Interviewer: The target is NAD kinase (nadK) from Syntrophomonas wolfei subsp. wolfei: MKIILVNNRFKENTEKKAQEIAGQLSALNVEVIIDNGLDEPYAGTVDFIMVLGGDGTMLRAARRYGQRAIPVLGVNMGTVGFLSNIEINELAEYLPLILREEYSLEARMMLEVAVFQQQSLLTRVFCLNELLLRSNSPRMLSFALEISGQKLEPYRGDGLIVSTTTGSTAYSLSAGGPIADPQLDAFIVTPVASHIINKRPLVVSPEREISLHLLEEREAIIGIDGQIKMDFGAENRVLIKRAPHPLLMVNLKAKPFFTSIDRSLQRQ

The starting antibody Fv has heavy (HC) and light (LC) chains, each numbered sequentially: VH: QVQLVESGGGVVQPGRSLRLSCTASGFTFSNYGVHWVRQAPGKGLEWVAAISYEGSNKYYAESVKGRFTISRDNSKNILFLQMDSLRLEDTAVYYCAKDHLWFGRDSYGMDVWGQGTLVTFSS VL: DIQMTQSPSSVSASVGDRVTITCRASQGISSWLAWYQQKPGKAPKLLIYAARSLQSGVPSRFSGSGSGSDFTLTISSLQPEDFATYYCQQANSYPLTFGGGTKVEHK

In silico complex, binder last:
């Protein structure tokens, strides 16, 4: 059995804990690859991914490995979030179930984001939470949103968020979007500081294609999961679709989403 | 090198049929809606028909509805206009044009045009 | 069908002049208006879409304004290559419709 162990090298406790867990797994004849974010993603075949940390570390793991259909377990290291399943002090209790593959999987929709310059693909990335289009200056953006090839009335404001249901509790929520059940597949399209009073958040079928481009020359930014940033100008377009594969989240311990919402949001 | 080239125009008799073709190159044809627009000699532009990028939506001007059929073959990058029951008032240069809207079932306007093909009548 | 009324039908102007062409829709079309330039014997060229979005490669002396039913194309300083016929076109709803054209010719 081969496992990738994902941690955040900038959190001192996670690096030490990753080495301890790797040692415990090696003693059980489990091959361990440590991914601390410094190197390229491991390209070889693996059976399981264990994420040590909070939601930010899970977002990186999802971007790196989410399209490979590998089970991913979130292990909380102290910060309450939405994407962990067990606590670090419970890992020894659940490890036999992990090794016997006695767990369930919850599929979480991801976005496929393709950024173009005119006709040429510049980059394609996958994300778990959201794409953000925002102004990179004090001036408002004027931009076009198309859904399945149909244009909407032009947008004007600071930007727009296209989120998964998993991302509904992240930036989309702060911008006025709804909290969504992460078991639903949908896009949530949330305007950021819209100048146009009738622009409300939209909940959109995951079968739709969403595209964006600027209607006036402005300096703008595309943000991915709050962690990747790309320049975006009048010559660029972005296409957003449901990713080919969902993130497969491991479920060892029941974690009721709705009863934990207030507690998780209040600690932020 | 984005290019559209029309063919199939010529001199016909009223009441007959004609099939126009438009070959696309230099862009991903299947990502865009496409149009036929005509211009009678010395006259303005008249929109004739449009088809969505995947071919499922077709639209026609009232003057040609029931007589003309737009279609596309995305595997060959070809747009067609089948013109039946031709009338003298159909005399025009026929342009094919690419819509600006990416993956479009709607329109922003036509950003790439062919050079046109002339349809006229004998007698 | 949405009728597009373009005025004036022709303009006599000199190089350096500010030229303004207007287009009125028979009903509201939001911002969904395109402007085209056409020279004799050539296909039209897109200048502006969505009322004010300048097409790639079009000089900045061209600008569009308006929303609803009244729209304007402005050439801030006419150049020799700008003598042509200009058409507006609504892209709000099918069937798409063009204005009658405005010929810009030198004095």

Designer: Every structure and binding outcome here comes from prediction, not measurement.

Interviewer: Are HC Leu101Phe and Asp106Ser bad news for binding?

Designer: Yes, predicted binding weakens. HC Leu101 originally rests against target Glu146, and HC Asp106 forms a salt bridge with target Lys151. Added bulk or lost charge could be responsible, but the variant has no reliable pose to inspect.

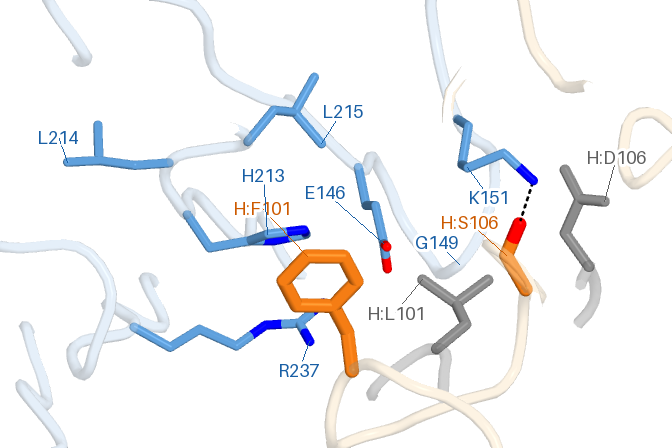
HC Leu101Phe and Asp106Ser near target Glu146 and Lys151, with old side chains gray, new ones orange and target residues blue. The close-ups each come from a single predicted structure, whose polar contacts are dashed; the text counts only contacts that most of the models share.

Interviewer: Do HC Arg105Lys and Asp106Ser make a weaker or stronger partner?

Designer: Far weaker, the prediction suggests, with no dependable placement. HC Arg105 hydrogen-bonds to the backbone of target Ser148. Lysine keeps the charge but may not reproduce that bond, compounding the lost salt bridge.

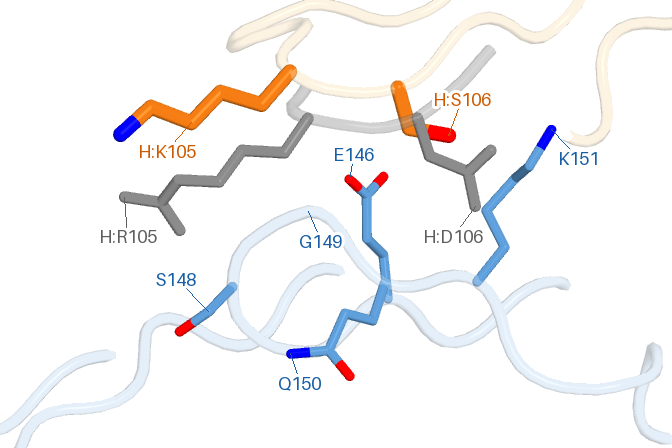
HC Arg105Lys and Asp106Ser near target Ser148, Gly149 and Lys151.

Interviewer: Do HC Asp106Ser and Ser107Ala improve or worsen binding?

Designer: Neither; they are predicted to be about neutral, so the starting design stays. The antibody sits differently, and both positions lose target Lys151. Apparently another pose can compensate for the missing salt bridge.

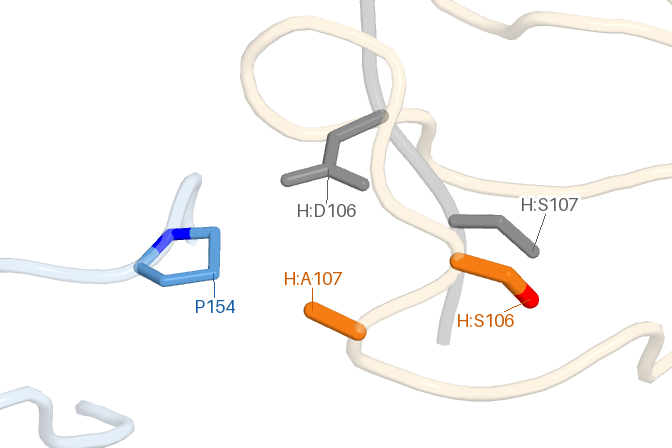
HC Asp106Ser and Ser107Ala near target Pro154, with the old binder overlaid on the new pose.

Interviewer: Tell me what HC Asn31Gln and Asp106Ser do to affinity.

Designer: They lower predicted affinity. HC Asn31 has no persistent contact to lose, and the variant's placement is uncertain, so the contacts cannot explain why this pairing fares worse than the previous one.

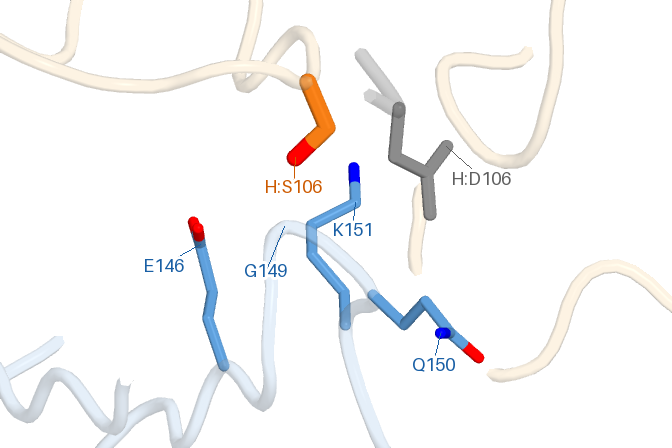
HC Asp106Ser near target Gln150 and Lys151.

Interviewer: How do HC Tyr32Phe, His100Gln and Asp106Ser alter recognition?

Designer: Modelled recognition worsens greatly, leaving no convincing pose. Phenylalanine lacks the hydroxyl with which HC Tyr32 can bond to target Gln119, and HC His100's hydrogen bond to target Arg237 is also at risk. No single swap can be blamed.

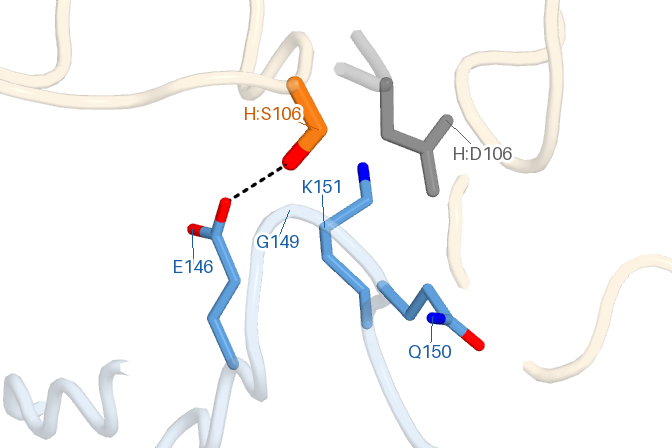
HC Asp106Ser beside target Gly149, Gln150 and Lys151.

Interviewer: Would one anticipate weaker binding from HC Ser30Tyr, His100Gln, Gly104Ser and Asp106Ser with LC Asn92His?

Designer: No, better binding is predicted, and this becomes the best design so far. In the heavy chain's third binding loop, CDR-H3, Gly104 only grazes the target, whereas Ser104 hydrogen-bonds to target Glu146. HC Ser106 bonds to the backbone of target Gly149, and the pose shifts so that HC Trp102 gains bonds to target Gln118 and Arg237.

The other three new residues make no lasting contact. Small hydroxyl groups plausibly suit this polar patch, though no swap is isolated.

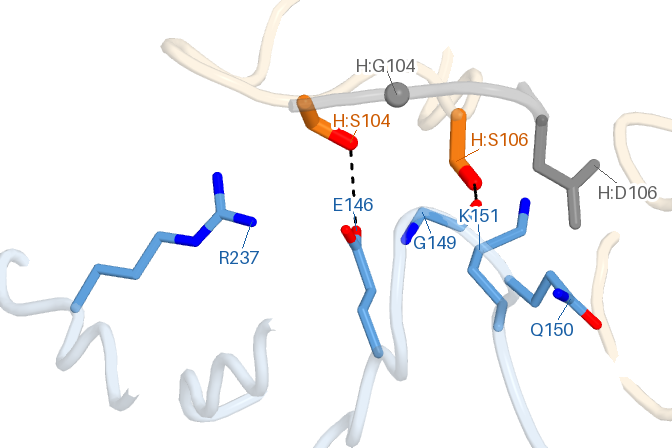
HC Gly104Ser and Asp106Ser near target Glu146, Gly149 and Lys151.

Interviewer: On that design, is HC Tyr108Trp with LC Ser31Val and Trp32Met bad news?

Designer: Yes, computed binding falls and the pose changes. HC position 108 loses its hydrogen bond to target Glu146, while LC Met32 keeps none of tryptophan's packing against target Lys151, Pro154 and Leu215. A flexible chain may be a poor substitute for that broad ring.

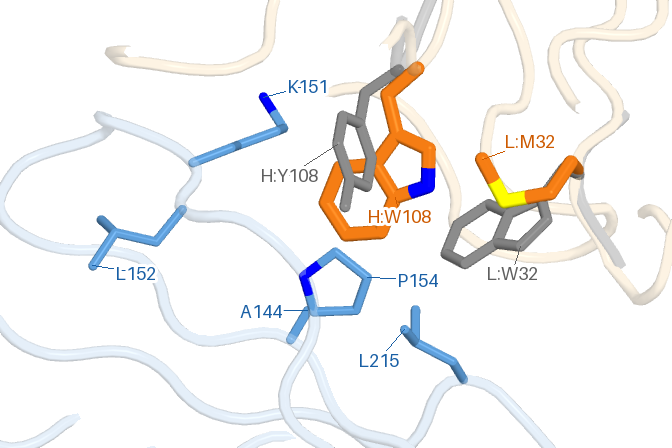
HC Tyr108Trp and LC Trp32Met near target Lys151 and Pro154, with the old binder overlaid on the new pose.

Interviewer: Is the variant with HC Glu54Arg and Leu101Ile a weaker or stronger partner?

Designer: Much weaker in the prediction, and it cannot be placed reliably. HC Leu101 lies against target His213 and Arg237, where isoleucine's earlier branching might fit badly. HC Glu54 has no stable contact, but its charge reversal could also matter.

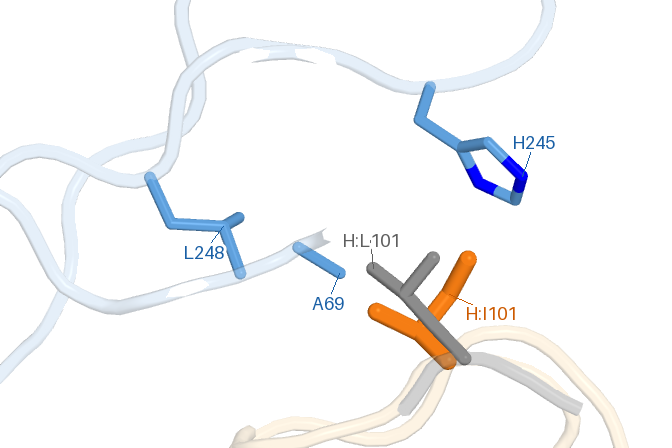
HC Leu101Ile with target Ala69, His245 and Leu248, the old binder overlaid on the new pose.

Interviewer: Can you tell me whether HC Tyr30Ser and Trp102Tyr improve or worsen binding?

Designer: They improve predicted binding, and both are carried forward. HC Tyr102 keeps tryptophan's contacts with target Phe116, Gln118, Gln119 and Arg237, while HC position 30 remains unengaged. The contacts leave this gain unexplained.

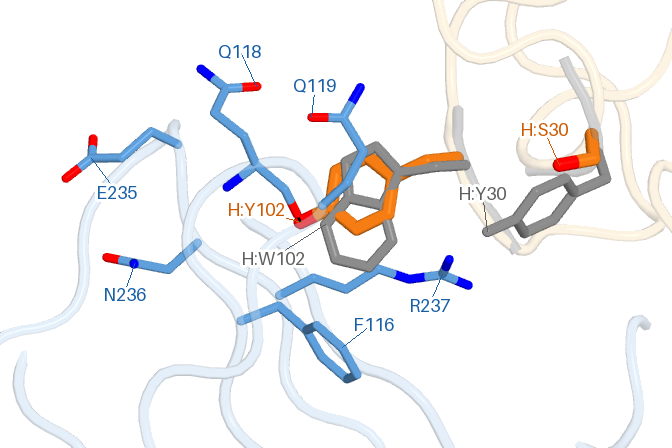
HC Tyr30Ser and Trp102Tyr with target Phe116, Gln118 and Arg237.

Interviewer: What do HC Gly55Ala and Gln100His do to affinity?

Designer: They leave expected affinity about unchanged, and neither is kept. Neither position holds the target before or after, which fits that result.

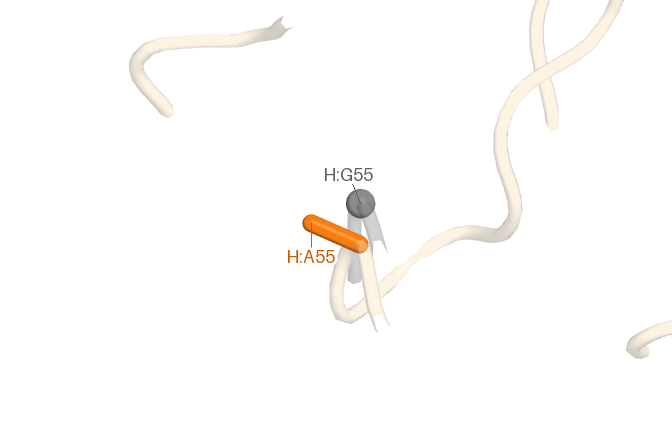
HC Gly55Ala, with no target residue close enough to draw.

Interviewer: How does HC Tyr102Trp alone alter recognition?

Designer: Predicted recognition is essentially unchanged, so tyrosine stays. Tryptophan covers the same residues, though without the bond to the backbone of target Gln118. Either ring seems to serve, which cautions against crediting the earlier gain to tyrosine alone.

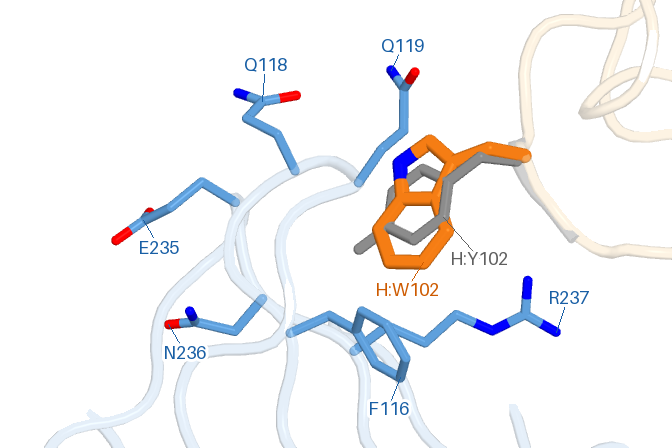
HC Tyr102Trp near target Phe116, Gln118 and Arg237.

Interviewer: Would one anticipate HC Tyr102Ser and Arg105Tyr with LC Ser30Trp binding less well than the best design so far?

Designer: Yes, far weaker binding is expected, with no trustworthy pose. Serine removes the ring lying against target Phe116 and Arg237, a plausible cause. However, this trial also removes a positive charge near target Glu209 and adds bulk beside target Glu153.

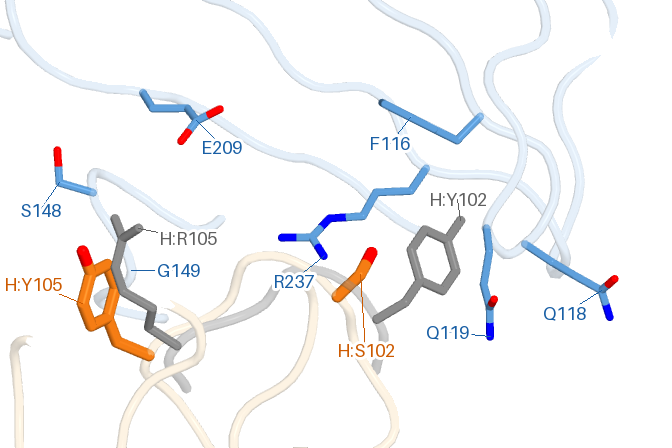
HC Tyr102Ser and Arg105Tyr near target Phe116, Glu209 and Arg237.

Interviewer: Is LC Ser53Thr bad news for binding?

Designer: No, the prediction is good news, and the swap is kept. Threonine preserves serine's hydrogen bond to the backbone of target Leu215, while LC Trp32 gains contact with target Ala144. The added methyl group may subtly adjust how the light chain sits.

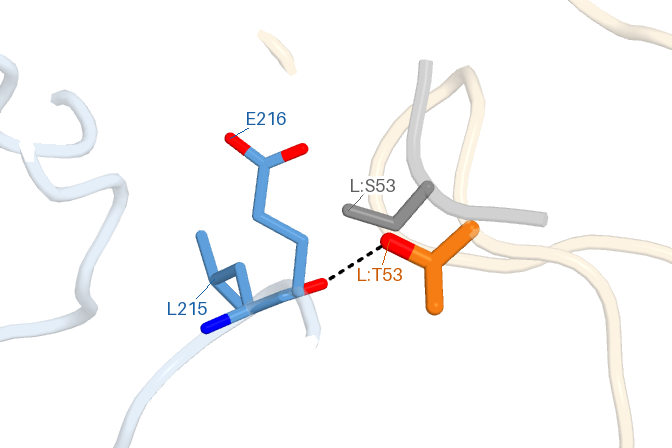
LC Ser53Thr near target Leu215 and Glu216.

Interviewer: Is the HC Tyr102Glu variant a weaker or stronger partner?

Designer: Far weaker, as modelled, and no credible pose emerges. Glutamate might seem a match for target Arg237, but tyrosine also lies against target Phe116, Gln118 and Gln119. Since tryptophan is tolerated, this site probably needs aromatic surface more than opposite charge.

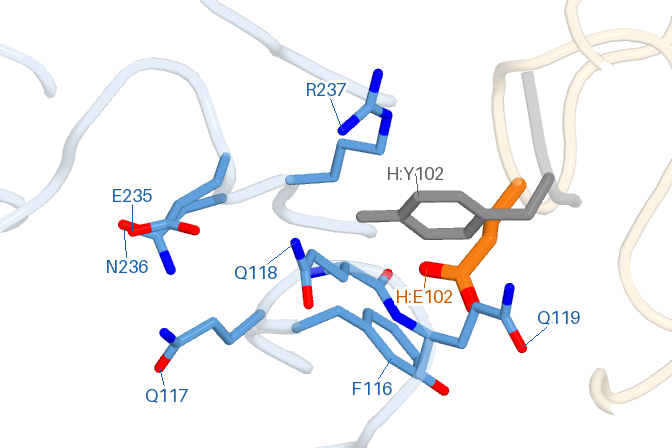
HC Tyr102Glu near target Phe116, Gln119 and Arg237.

Interviewer: Which design is best overall?

Designer: The one carrying HC His100Gln, Trp102Tyr, Gly104Ser and Asp106Ser with LC Ser53Thr. Its predicted binding is far better than the starting design's, with moderate confidence in the interface. Its sequence is: VH: QVQLVESGGGVVQPGRSLRLSCTASGFTFSNYGVHWVRQAPGKGLEWVAAISYEGSNKYYAESVKGRFTISRDNSKNILFLQMDSLRLEDTAVYYCAKDQLYFSRSSYGMDVWGQGTLVTFSS VL: DIQMTQSPSSVSASVGDRVTITCRASQGISSWLAWYQQKPGKAPKLLIYAARTLQSGVPSRFSGSGSGSDFTLTISSLQPEDFATYYCQQAHSYPLTFGGGTKVEHK

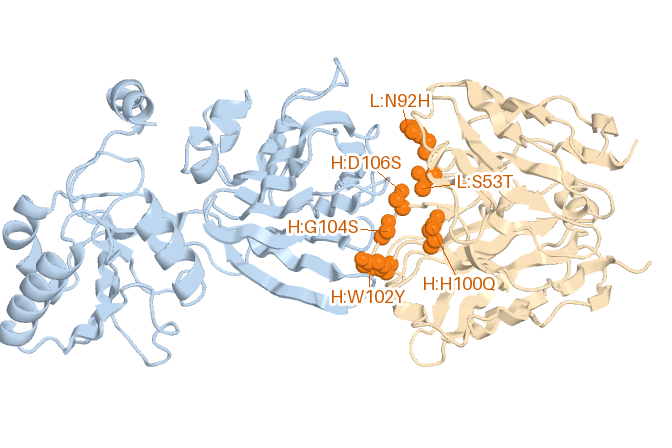
The final complex, with target pale blue, binder pale orange and side chains that differ from the start as orange spheres.

Interviewer: What does this target want from a binder?

Designer: The predictions favor an interface led by CDR-H3, most clearly with tyrosine or tryptophan at HC 102 against target Phe116 and Arg237, flanked by hydrophobic HC Leu101 and Phe103. The favored design also offers hydroxyls from HC Ser104 and Tyr108 to target Glu146, from HC Ser106 to target Lys151, and from HC Tyr32 to target Gln119. LC Trp32 covers target Lys151 and Pro154, and threonine is preferred over serine at LC 53.

They argue against glutamate at HC 102. Less certainly, because those swaps come in groups, they also discourage serine there and replacing HC Leu101, Arg105, Tyr108 or LC Trp32.